Interviewer: Which surface of the target does this nanobody cover?

Designer: A short helical stretch and nearby loops, rich in aromatic side chains, on a transport-associated protein from a Planctomycetaceae bacterium. Nothing here is assayed: all structures and effects on binding are a model's predictions.

Interviewer: The target sequence is: MTIREDRVDLADEIQTALQLNPYLTRNGVRCETKQGCVTLHGEVNSFFQKQMATETLRKLRGIEEIDNQLTVNWE

The starting nanobody, numbered sequentially rather than by an antibody scheme, is: QVQLQESGGGLVQAGGSLRLSCATSTHLDSDWEVAWFRQAPGKEREFVAVLLLIGDITDYANSVKNRFTISRDNAKNTVYLQMNSLKPEDTAVYYCAAQDVSDFQPGGRSIVNWGQGTQVTVSS

Predicted starting complex, target first:
Amino acid sequence: MTIREDRVDLADEIQTALQLNPYLTRNGVRCETKQGCVTLHGEVNSFFQKQMATETLRKLRGIEEIDNQLTVNWE
Amino acid sequence: QVQLQESGGGLVQAGGSLRLSCATSTHLDSDWEVAWFRQAPGKEREFVAVLLLIGDITDYANSVKNRFTISRDNAKNTVYLQMNSLKPEDTAVYYCAAQDVSDFQPGGRSIVNWGQGTQVTVSS
């Protein structure tokens, strides 16, 4: 089945958007979705990258809340 | 390469306030972020606060939220950490650090510039 119109389509959109963002592709950012709430996990190398993850998701439809739990590793 | 120098540390009673300064050797433009970290004896260095210079966006560790405020004064090339309602648990060496976030390479990371640290001691 390739037709998508539910929460599965949103999760795929999120994963694709994060994978295509050049600032995020090498940091192992993961997401969990639950009833329109998205939680981000993993490590990034700067606060700028952490903000970019949130901004990437803000461009998508169907997200009610973003809980950015990324940790920033300055080493 | 940017040099960072912390100042403003000292001994203070619990409930008191201190303001730390992080002077930078050159002006930092909007491509930079500046953060404060701290390290208590026998513990790993931990994040305290960060200021992303594009848009002056800030974030804080949960343990210091609503008590500490990071800010800057561009005219003085200085980033501040205002620490209020200090607790003995805040006792640590405080470091400022900065990195240029426009200069990422594939698989790599920007060079982080660290200060030498300033001691904060909070007594009961």
């Amino acid at each position: 089945m390739t037709i998508r119109e539910d929460r599965v389509d949103l999760a795929d959109e999120i994963q694709t958007a994060l994978q295509l963002n050049p600032y995020l592709t090498r940091n192992g950012v993961r997401c969990e979705t639950k009833q329109g709430c998205v939680t981000l996990h993993g490590e990034v190398n700067s606060f700028f990258q952490k903000q970019m993850a949130t901004e990437t998701l803000r461009k998508l439809r169907g997200i009610e809340e973003i809980d950015n739990q990324l940790t920033v590793n300055w080493e | 390469q940017v040099q960072l120098q912390e100042s403003g540390g000292g001994l203070v009673q619990a409930g008191g306030s201190l303001r730390l300064s992080c002077a930078t050797s050159t002006h930092l433009d909007s491509d930079w972020e500046v953060a404060w970290f701290r390290q208590a004896p026998g513990k790993e260095r931990e994040f305290v606060a960060v200021l992303l210079l594009i848009g002056d966006i800030t974030d804080y560790a949960n343990s210091v939220k609503n008590r500490f405020t990071i800010s800057r004064d561009n005219a003085k090339n200085t980033v501040y950490l205002q620490m209020n309602s200090l607790k003995p648990e805040d006792t640590a060496v405080y470091y400022c650090a900065a990195q240029d976030v426009s200069d990422f390479q594939p698989g790599g990371r920007s060079i982080v510039n660290w200060g030498q640290g300033t001691q904060v001691t909070v007594s009961s």

How do they meet?

Designer: The binder's CDR2 lies against target Phe47, Phe48 and Gln51, while CDR3 reaches Asn45, Ser46, Phe48 and Gln49. CDR1 meets the start of the helix and, with CDR3 and the framework, surrounds target Trp74.

Interviewer: Each trial mutates the best binder so far, the parent. What does A35K do in CDR1?

Designer: Predicted affinity is about level, so the parent stays. Lysine touches target Trp74 as alanine does, but binder Phe47 and Val50 replace Glu33 and Ala97 against that ring, and binder Gln99 loses its hydrogen bond to target Asn45.

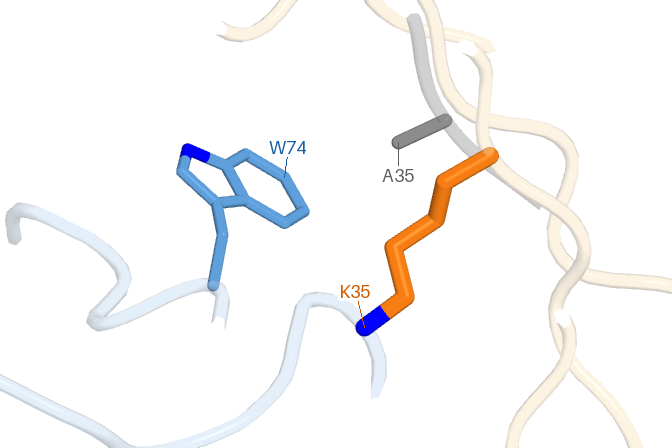
A35K beside target Trp74, with the old side chain gray, the new one orange and the target blue. Dashes in these pictures mark polar contacts in a single prediction; the text goes by what most predictions agree on, which may be fewer bonds.

Interviewer: And G107P, in CDR3?

Designer: Computed binding hardly moves, and proline is not kept. Both residues are peripheral: glycine grazes target Arg26, proline target Gln49.

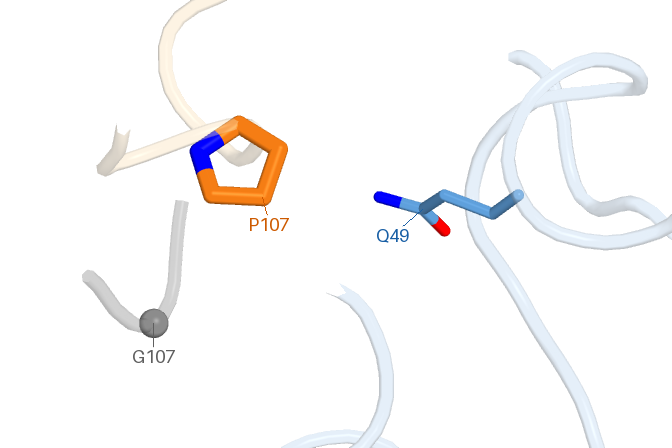
G107P near target Gln49, with the old binder laid onto the new pose.

Interviewer: What about E33F+A97V, in CDR1 and CDR3?

Designer: Predicted affinity falls sharply, and the variant cannot be placed reliably. In the parent, both positions touch target Trp74, and binder Glu33 hydrogen-bonds to the backbone of target Phe47 and Phe48. Phenylalanine cannot make those bonds, and valine may crowd the tryptophan; either could be responsible.

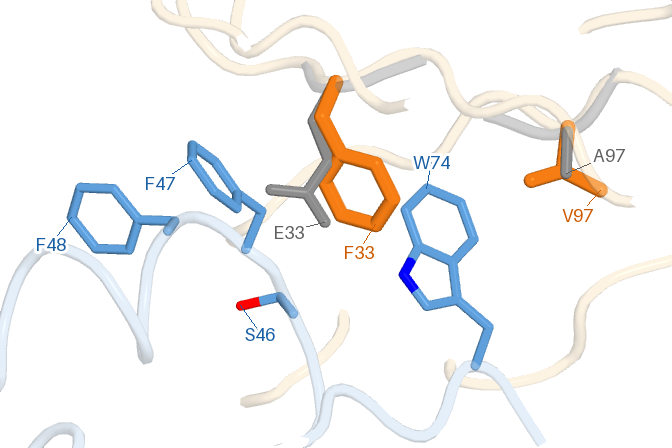
E33F+A97V laid onto the parent's pose, with target Ser46, Phe47, Phe48 and Trp74.

Interviewer: How does Q105G fare in CDR3?

Designer: Computed binding goes up, making this the parent. Glutamine has no stable target partner, glycine only brushes target Arg26, and binder Arg109 leaves target Glu75. Those contacts don't explain the gain; perhaps glycine allows a more favorable loop shape.

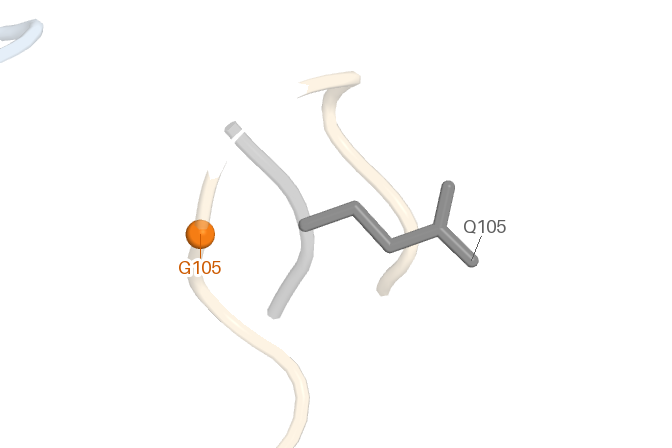
Q105G, with no target residue close enough to draw.

Interviewer: What comes of V101W+P106Y+G108L in the same loop?

Designer: Predicted affinity rises, and all three carry forward. Binder Trp101 retains valine's contact with target Phe48 and adds Tyr23, plausibly because its broad ring can span both aromatics. Binder Tyr106 and Leu108 make no lasting contact, though this trial cannot apportion the credit.

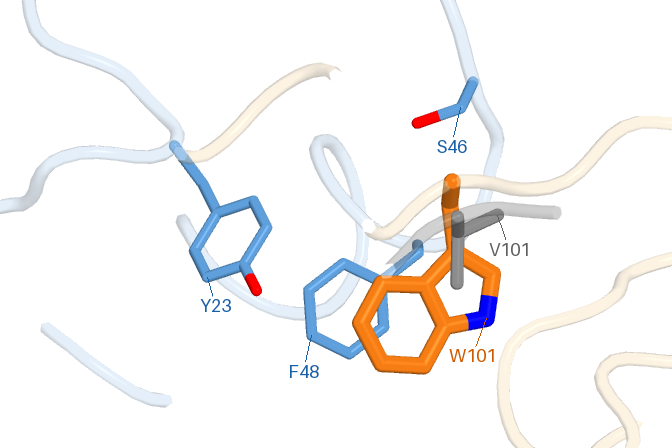
V101W with target Tyr23, Ser46 and Phe48.

Interviewer: And A97I+F104W+V112L, also in CDR3?

Designer: Computed binding goes down steeply, leaving no trustworthy pose. The parent's Ala97 and Val112 lie against target Trp74, and its Phe104 against target Asn45, Ser46 and Gln49. Enlarging all three may overfill the interface, but no single culprit is isolated.

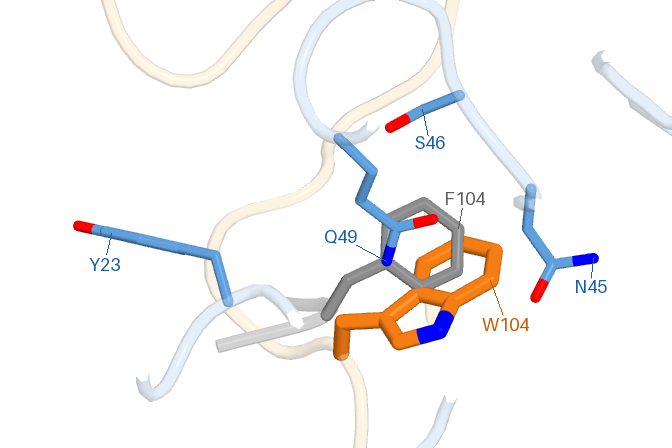
F104W with target Tyr23, Asn45, Ser46 and Gln49.

Interviewer: What happens with I57L+D103R, in CDR2 and CDR3?

Designer: The pair raises predicted affinity and joins the parent. Binder Ile57 rests on target Gln51, whereas leucine only skims that residue and target Phe47. Position 103 reverses charge without engaging the target steadily in either form, so the contacts leave the gain unexplained.

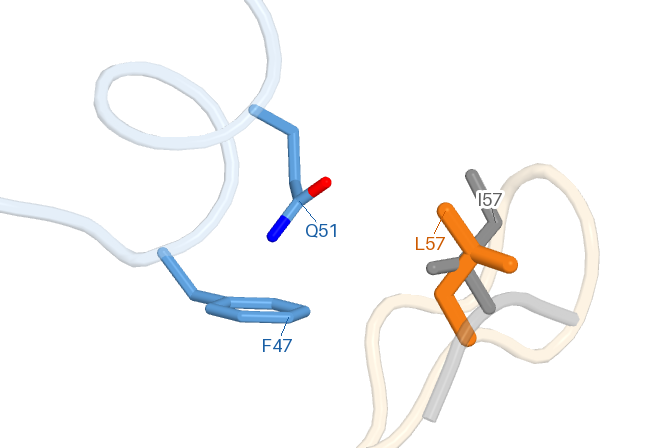
I57L beside target Phe47 and Gln51.

Interviewer: How about L52Y in CDR2?

Designer: There is a large fall in predicted affinity. Leucine nestles against target Phe47 and Phe48, while tyrosine merely grazes Gln51. Binder Asp59 also leaves target Phe47, although the binder's own Phe47 now touches it. The longer, polar-tipped ring probably fits this hydrophobic spot poorly.

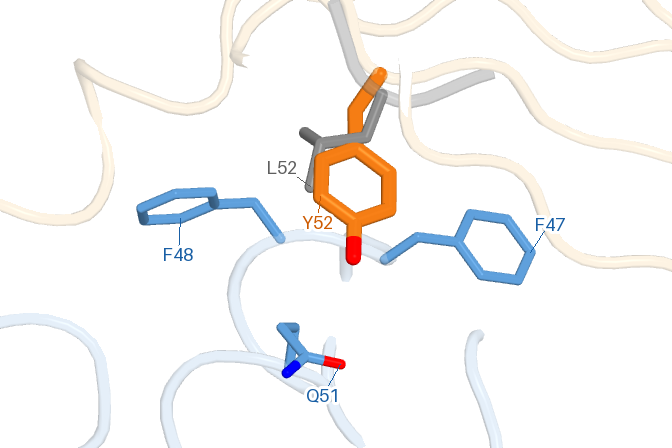
L52Y with target Phe47, Phe48 and Gln51.

Interviewer: What does E33T do?

Designer: Computed binding drops a long way, and no dependable pose emerges. The parent's Glu33 hydrogen-bonds to target Trp74 as well as the backbone of Phe47 and Phe48. A carboxylate suits the exposed amides at the start of a helix; threonine is uncharged and presumably too short.

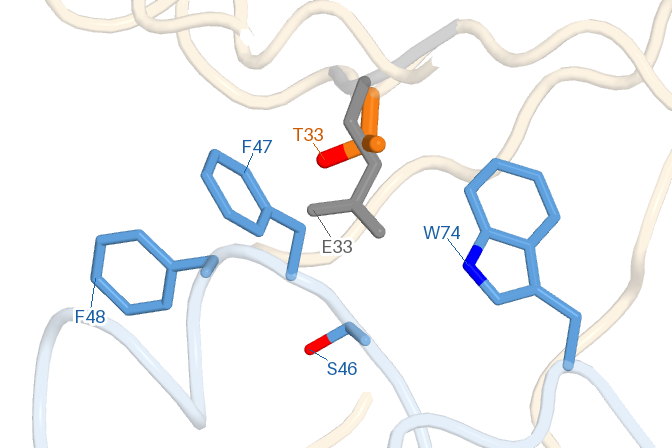
E33T laid onto the parent's pose, with target Ser46, Phe47, Phe48 and Trp74.

Interviewer: And I54V, in CDR2?

Designer: Predicted affinity is essentially unchanged, and isoleucine stays. Both side chains touch target Phe48, so the extra carbon seems dispensable.

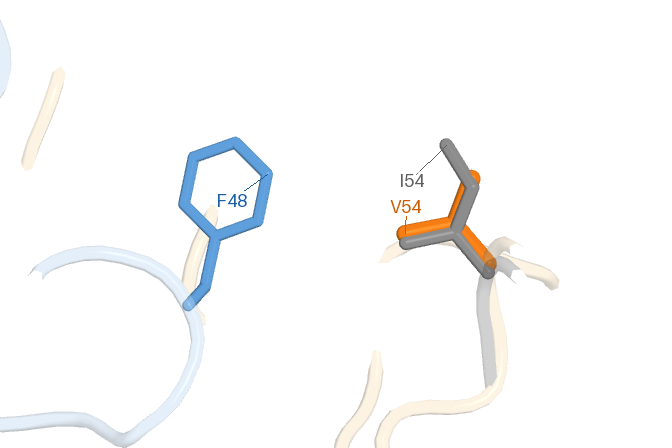
I54V beside target Phe48.

Interviewer: What follows from A98P in CDR3?

Designer: Computed binding goes down sharply. Alanine's faint contact with target Trp74 disappears, along with binder Ala97's contact and Glu33's hydrogen bond there, while binder Phe47 and Val50 meet the ring instead. Binder Ile54 also loses target Phe48. Proline may distort the backbone at the loop's base.

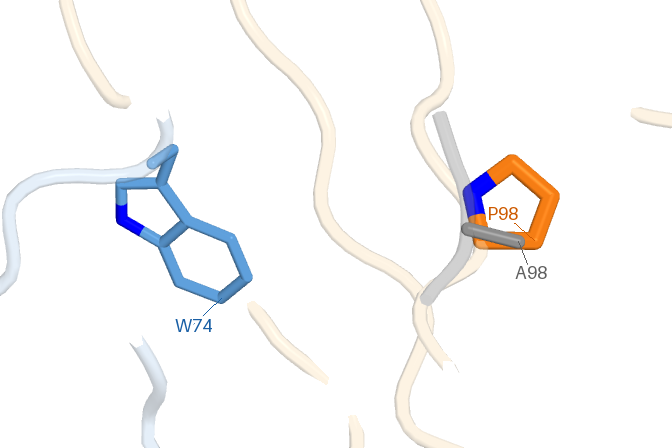
A98P near target Trp74.

Interviewer: What about L52V?

Designer: Predicted affinity holds about steady, and the parent keeps leucine. Valine still reaches target Phe47 and Phe48, which may be why it is tolerated where tyrosine is not.

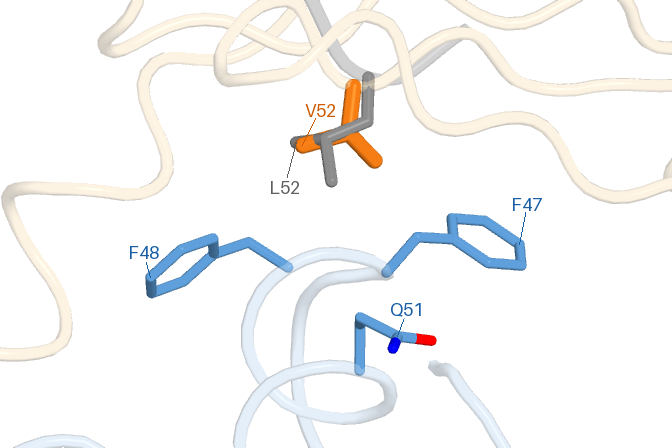
L52V with target Phe47, Phe48 and Gln51.

Interviewer: How does G105F turn out?

Designer: Computed binding goes down. Glycine in this parent lightly touches target Pro22 and Tyr23. Phenylalanine settles against Tyr23, but binder Trp101 loses that ring and binder Phe104 loses target Gln49. The new contact appears to displace more useful ones.

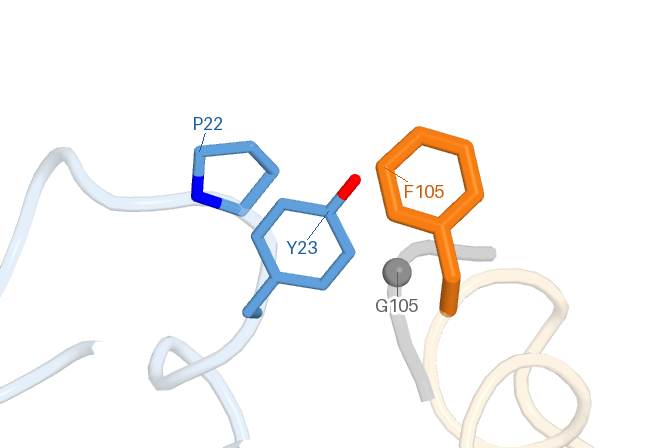
G105F beside target Pro22 and Tyr23.

Interviewer: And Q99V+S102F, in CDR3?

Designer: Predicted affinity falls heavily, with no reliable placement. The parent's Gln99 touches target Trp74 and hydrogen-bonds to the Asn45 backbone, a bond valine's side chain cannot make. Binder Ser102 just brushes target Tyr23, where phenylalanine might clash. The two effects cannot be separated.

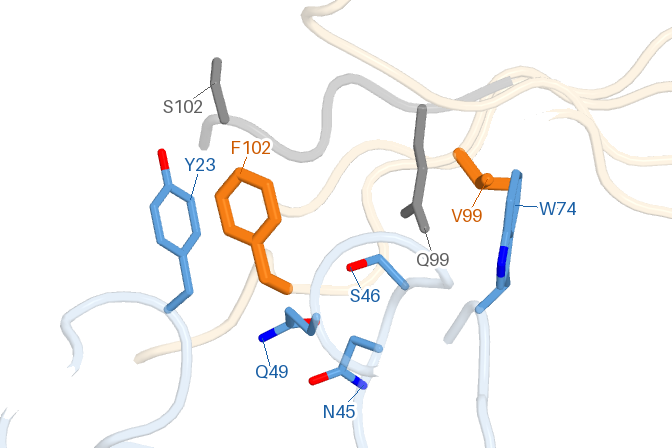
Q99V+S102F laid onto the parent's pose, with target Tyr23, Asn45, Ser46, Gln49 and Trp74.

Interviewer: What is the result of F104S+Y106E?

Designer: Together they send computed binding down. Binder Glu106 forms a salt bridge with target Arg26, which tyrosine only grazes. But serine keeps mere traces of phenylalanine's contacts with target Asn45 and Gln49, and binder Trp101 loses target Tyr23. The lost packing may outweigh the charge pair.

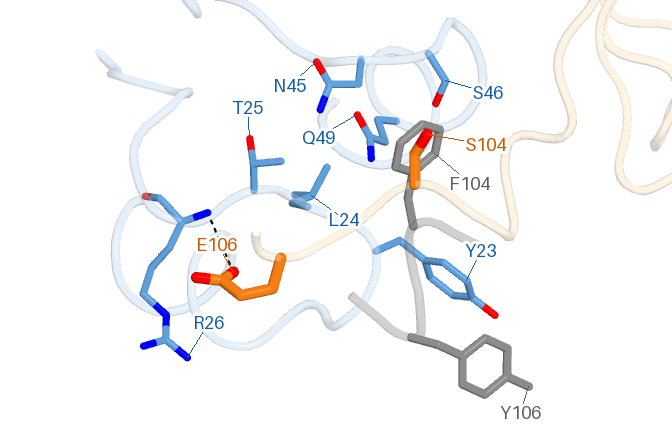
F104S+Y106E with target Tyr23, Arg26, Asn45, Ser46 and Gln49.

Interviewer: What about W101I?

Designer: Predicted affinity falls. Isoleucine, like the original valine, reaches target Phe48 but not Tyr23. Binder Ile54 also loses target Phe48, and binder Glu33 its bond to target Trp74. This single mutation supports the idea that tryptophan's span matters.

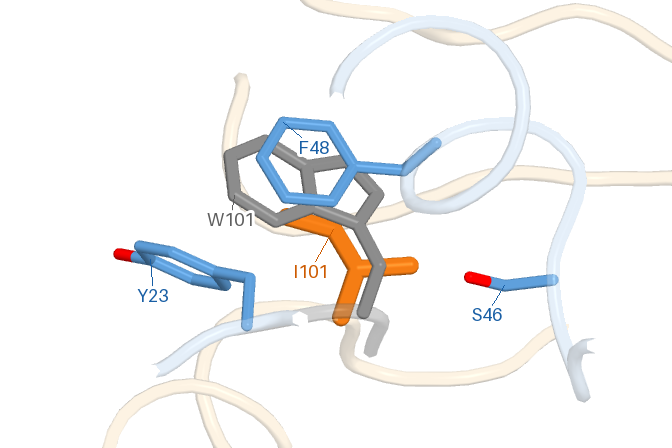
W101I with target Tyr23, Ser46 and Phe48.

Interviewer: And F104L+G105R?

Designer: Computed binding is much the same, so neither is kept. Leucine retains target Asn45 and Gln49 but loses Ser46. Arginine lies along target Pro22 and Tyr23, and binder Tyr106 gains a backbone hydrogen bond with that proline. Gains and losses may cancel.

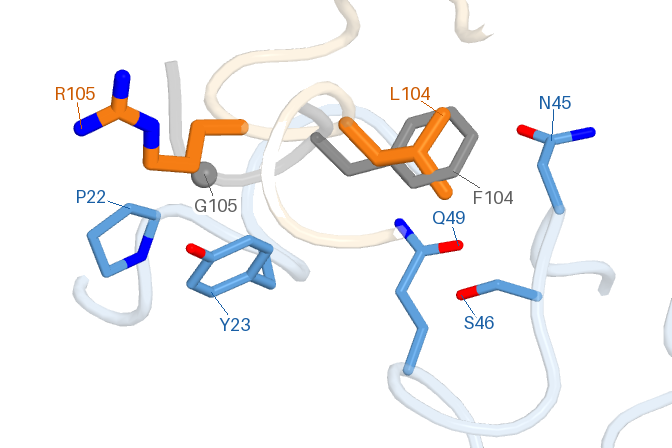
F104L+G105R with target Pro22, Tyr23, Asn45, Ser46 and Gln49.

Interviewer: How does Q99N+W101V+G105F fare?

Designer: Predicted affinity falls far below the parent's. The shorter binder Asn99 touches target Trp74 but misses the Asn45 backbone. Binder Val101 gives up target Tyr23, while binder Phe105 covers that ring and target Pro22. G105F is unfavorable alone, and both shortenings probably add to the cost.

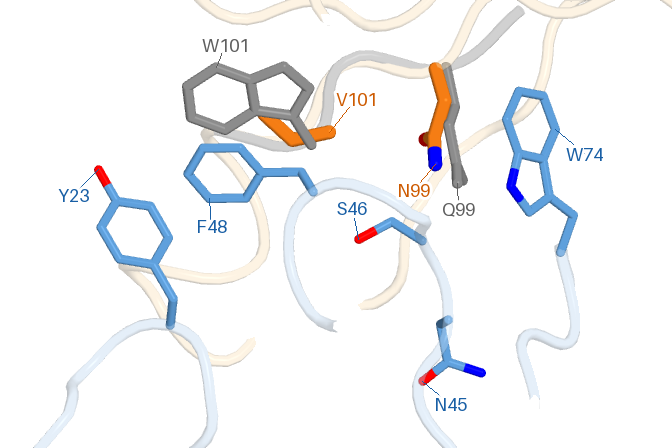
Q99N+W101V with target Tyr23, Asn45, Ser46, Phe48 and Trp74.

Interviewer: What does L52I+L57Y+G105S do?

Designer: Computed binding goes down. Binder Ile52 keeps both target phenylalanines, and it and Tyr57 now press on target Gln51. Serine, like glycine, skims target Pro22 and Tyr23. Binder Phe47 replaces Asp59 against target Phe47, but that also happens with the neutral L52V, so the contacts offer no clear cause.

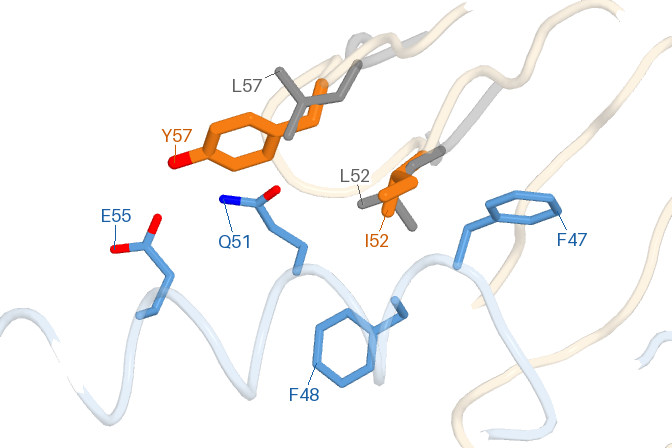
L52I+L57Y with target Phe47, Phe48, Gln51 and Glu55.

Interviewer: Which design is best overall?

Designer: The one carrying I57L+V101W+D103R+Q105G+P106Y+G108L. Its predicted affinity is far above the starting nanobody's, and its interface is modelled with confidence.

Its sequence is: QVQLQESGGGLVQAGGSLRLSCATSTHLDSDWEVAWFRQAPGKEREFVAVLLLIGDLTDYANSVKNRFTISRDNAKNTVYLQMNSLKPEDTAVYYCAAQDWSRFGYGLRSIVNWGQGTQVTVSS

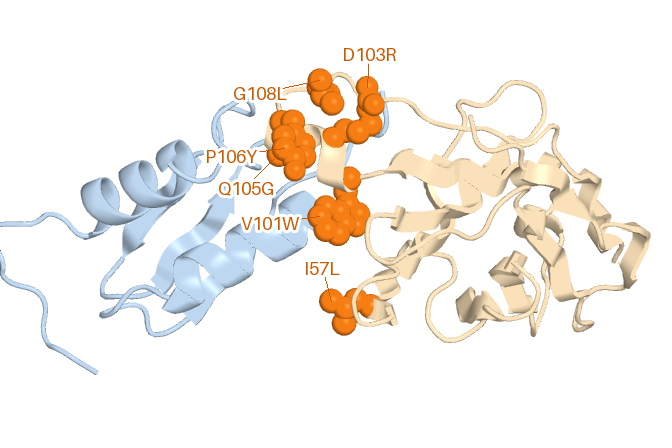
The final complex, with the target pale blue, the binder pale orange and side chains that differ from the start as orange spheres.

Interviewer: So what does this target want from a binder?

Designer: The predictions favor hydrophobic cover for its aromatics, anchored by hydrogen bonds to its backbone. Binder Glu33 and Gln99 supply those bonds, and variants that shorten either fare badly. Target Trp74 sits among these two and binder Ala35, Phe37, Ala97 and Val112.

For target Phe47 and Phe48, the favored partners are aliphatic: binder Val50, with leucine or valine at 52 and isoleucine or valine at 54. Binder position 101 does best with tryptophan, spanning target Tyr23 and Phe48, and 104 appears to need a sizeable hydrophobic side chain. Glycine suits 105, although arginine is tolerated alongside Leu104.

In the binder, the predictions argue against tyrosine at 52, proline at 98, phenylalanine at 105 and enlarging 97, 104 and 112 together. They also discourage gaining a contact at the rim, even a salt bridge, at the expense of established packing.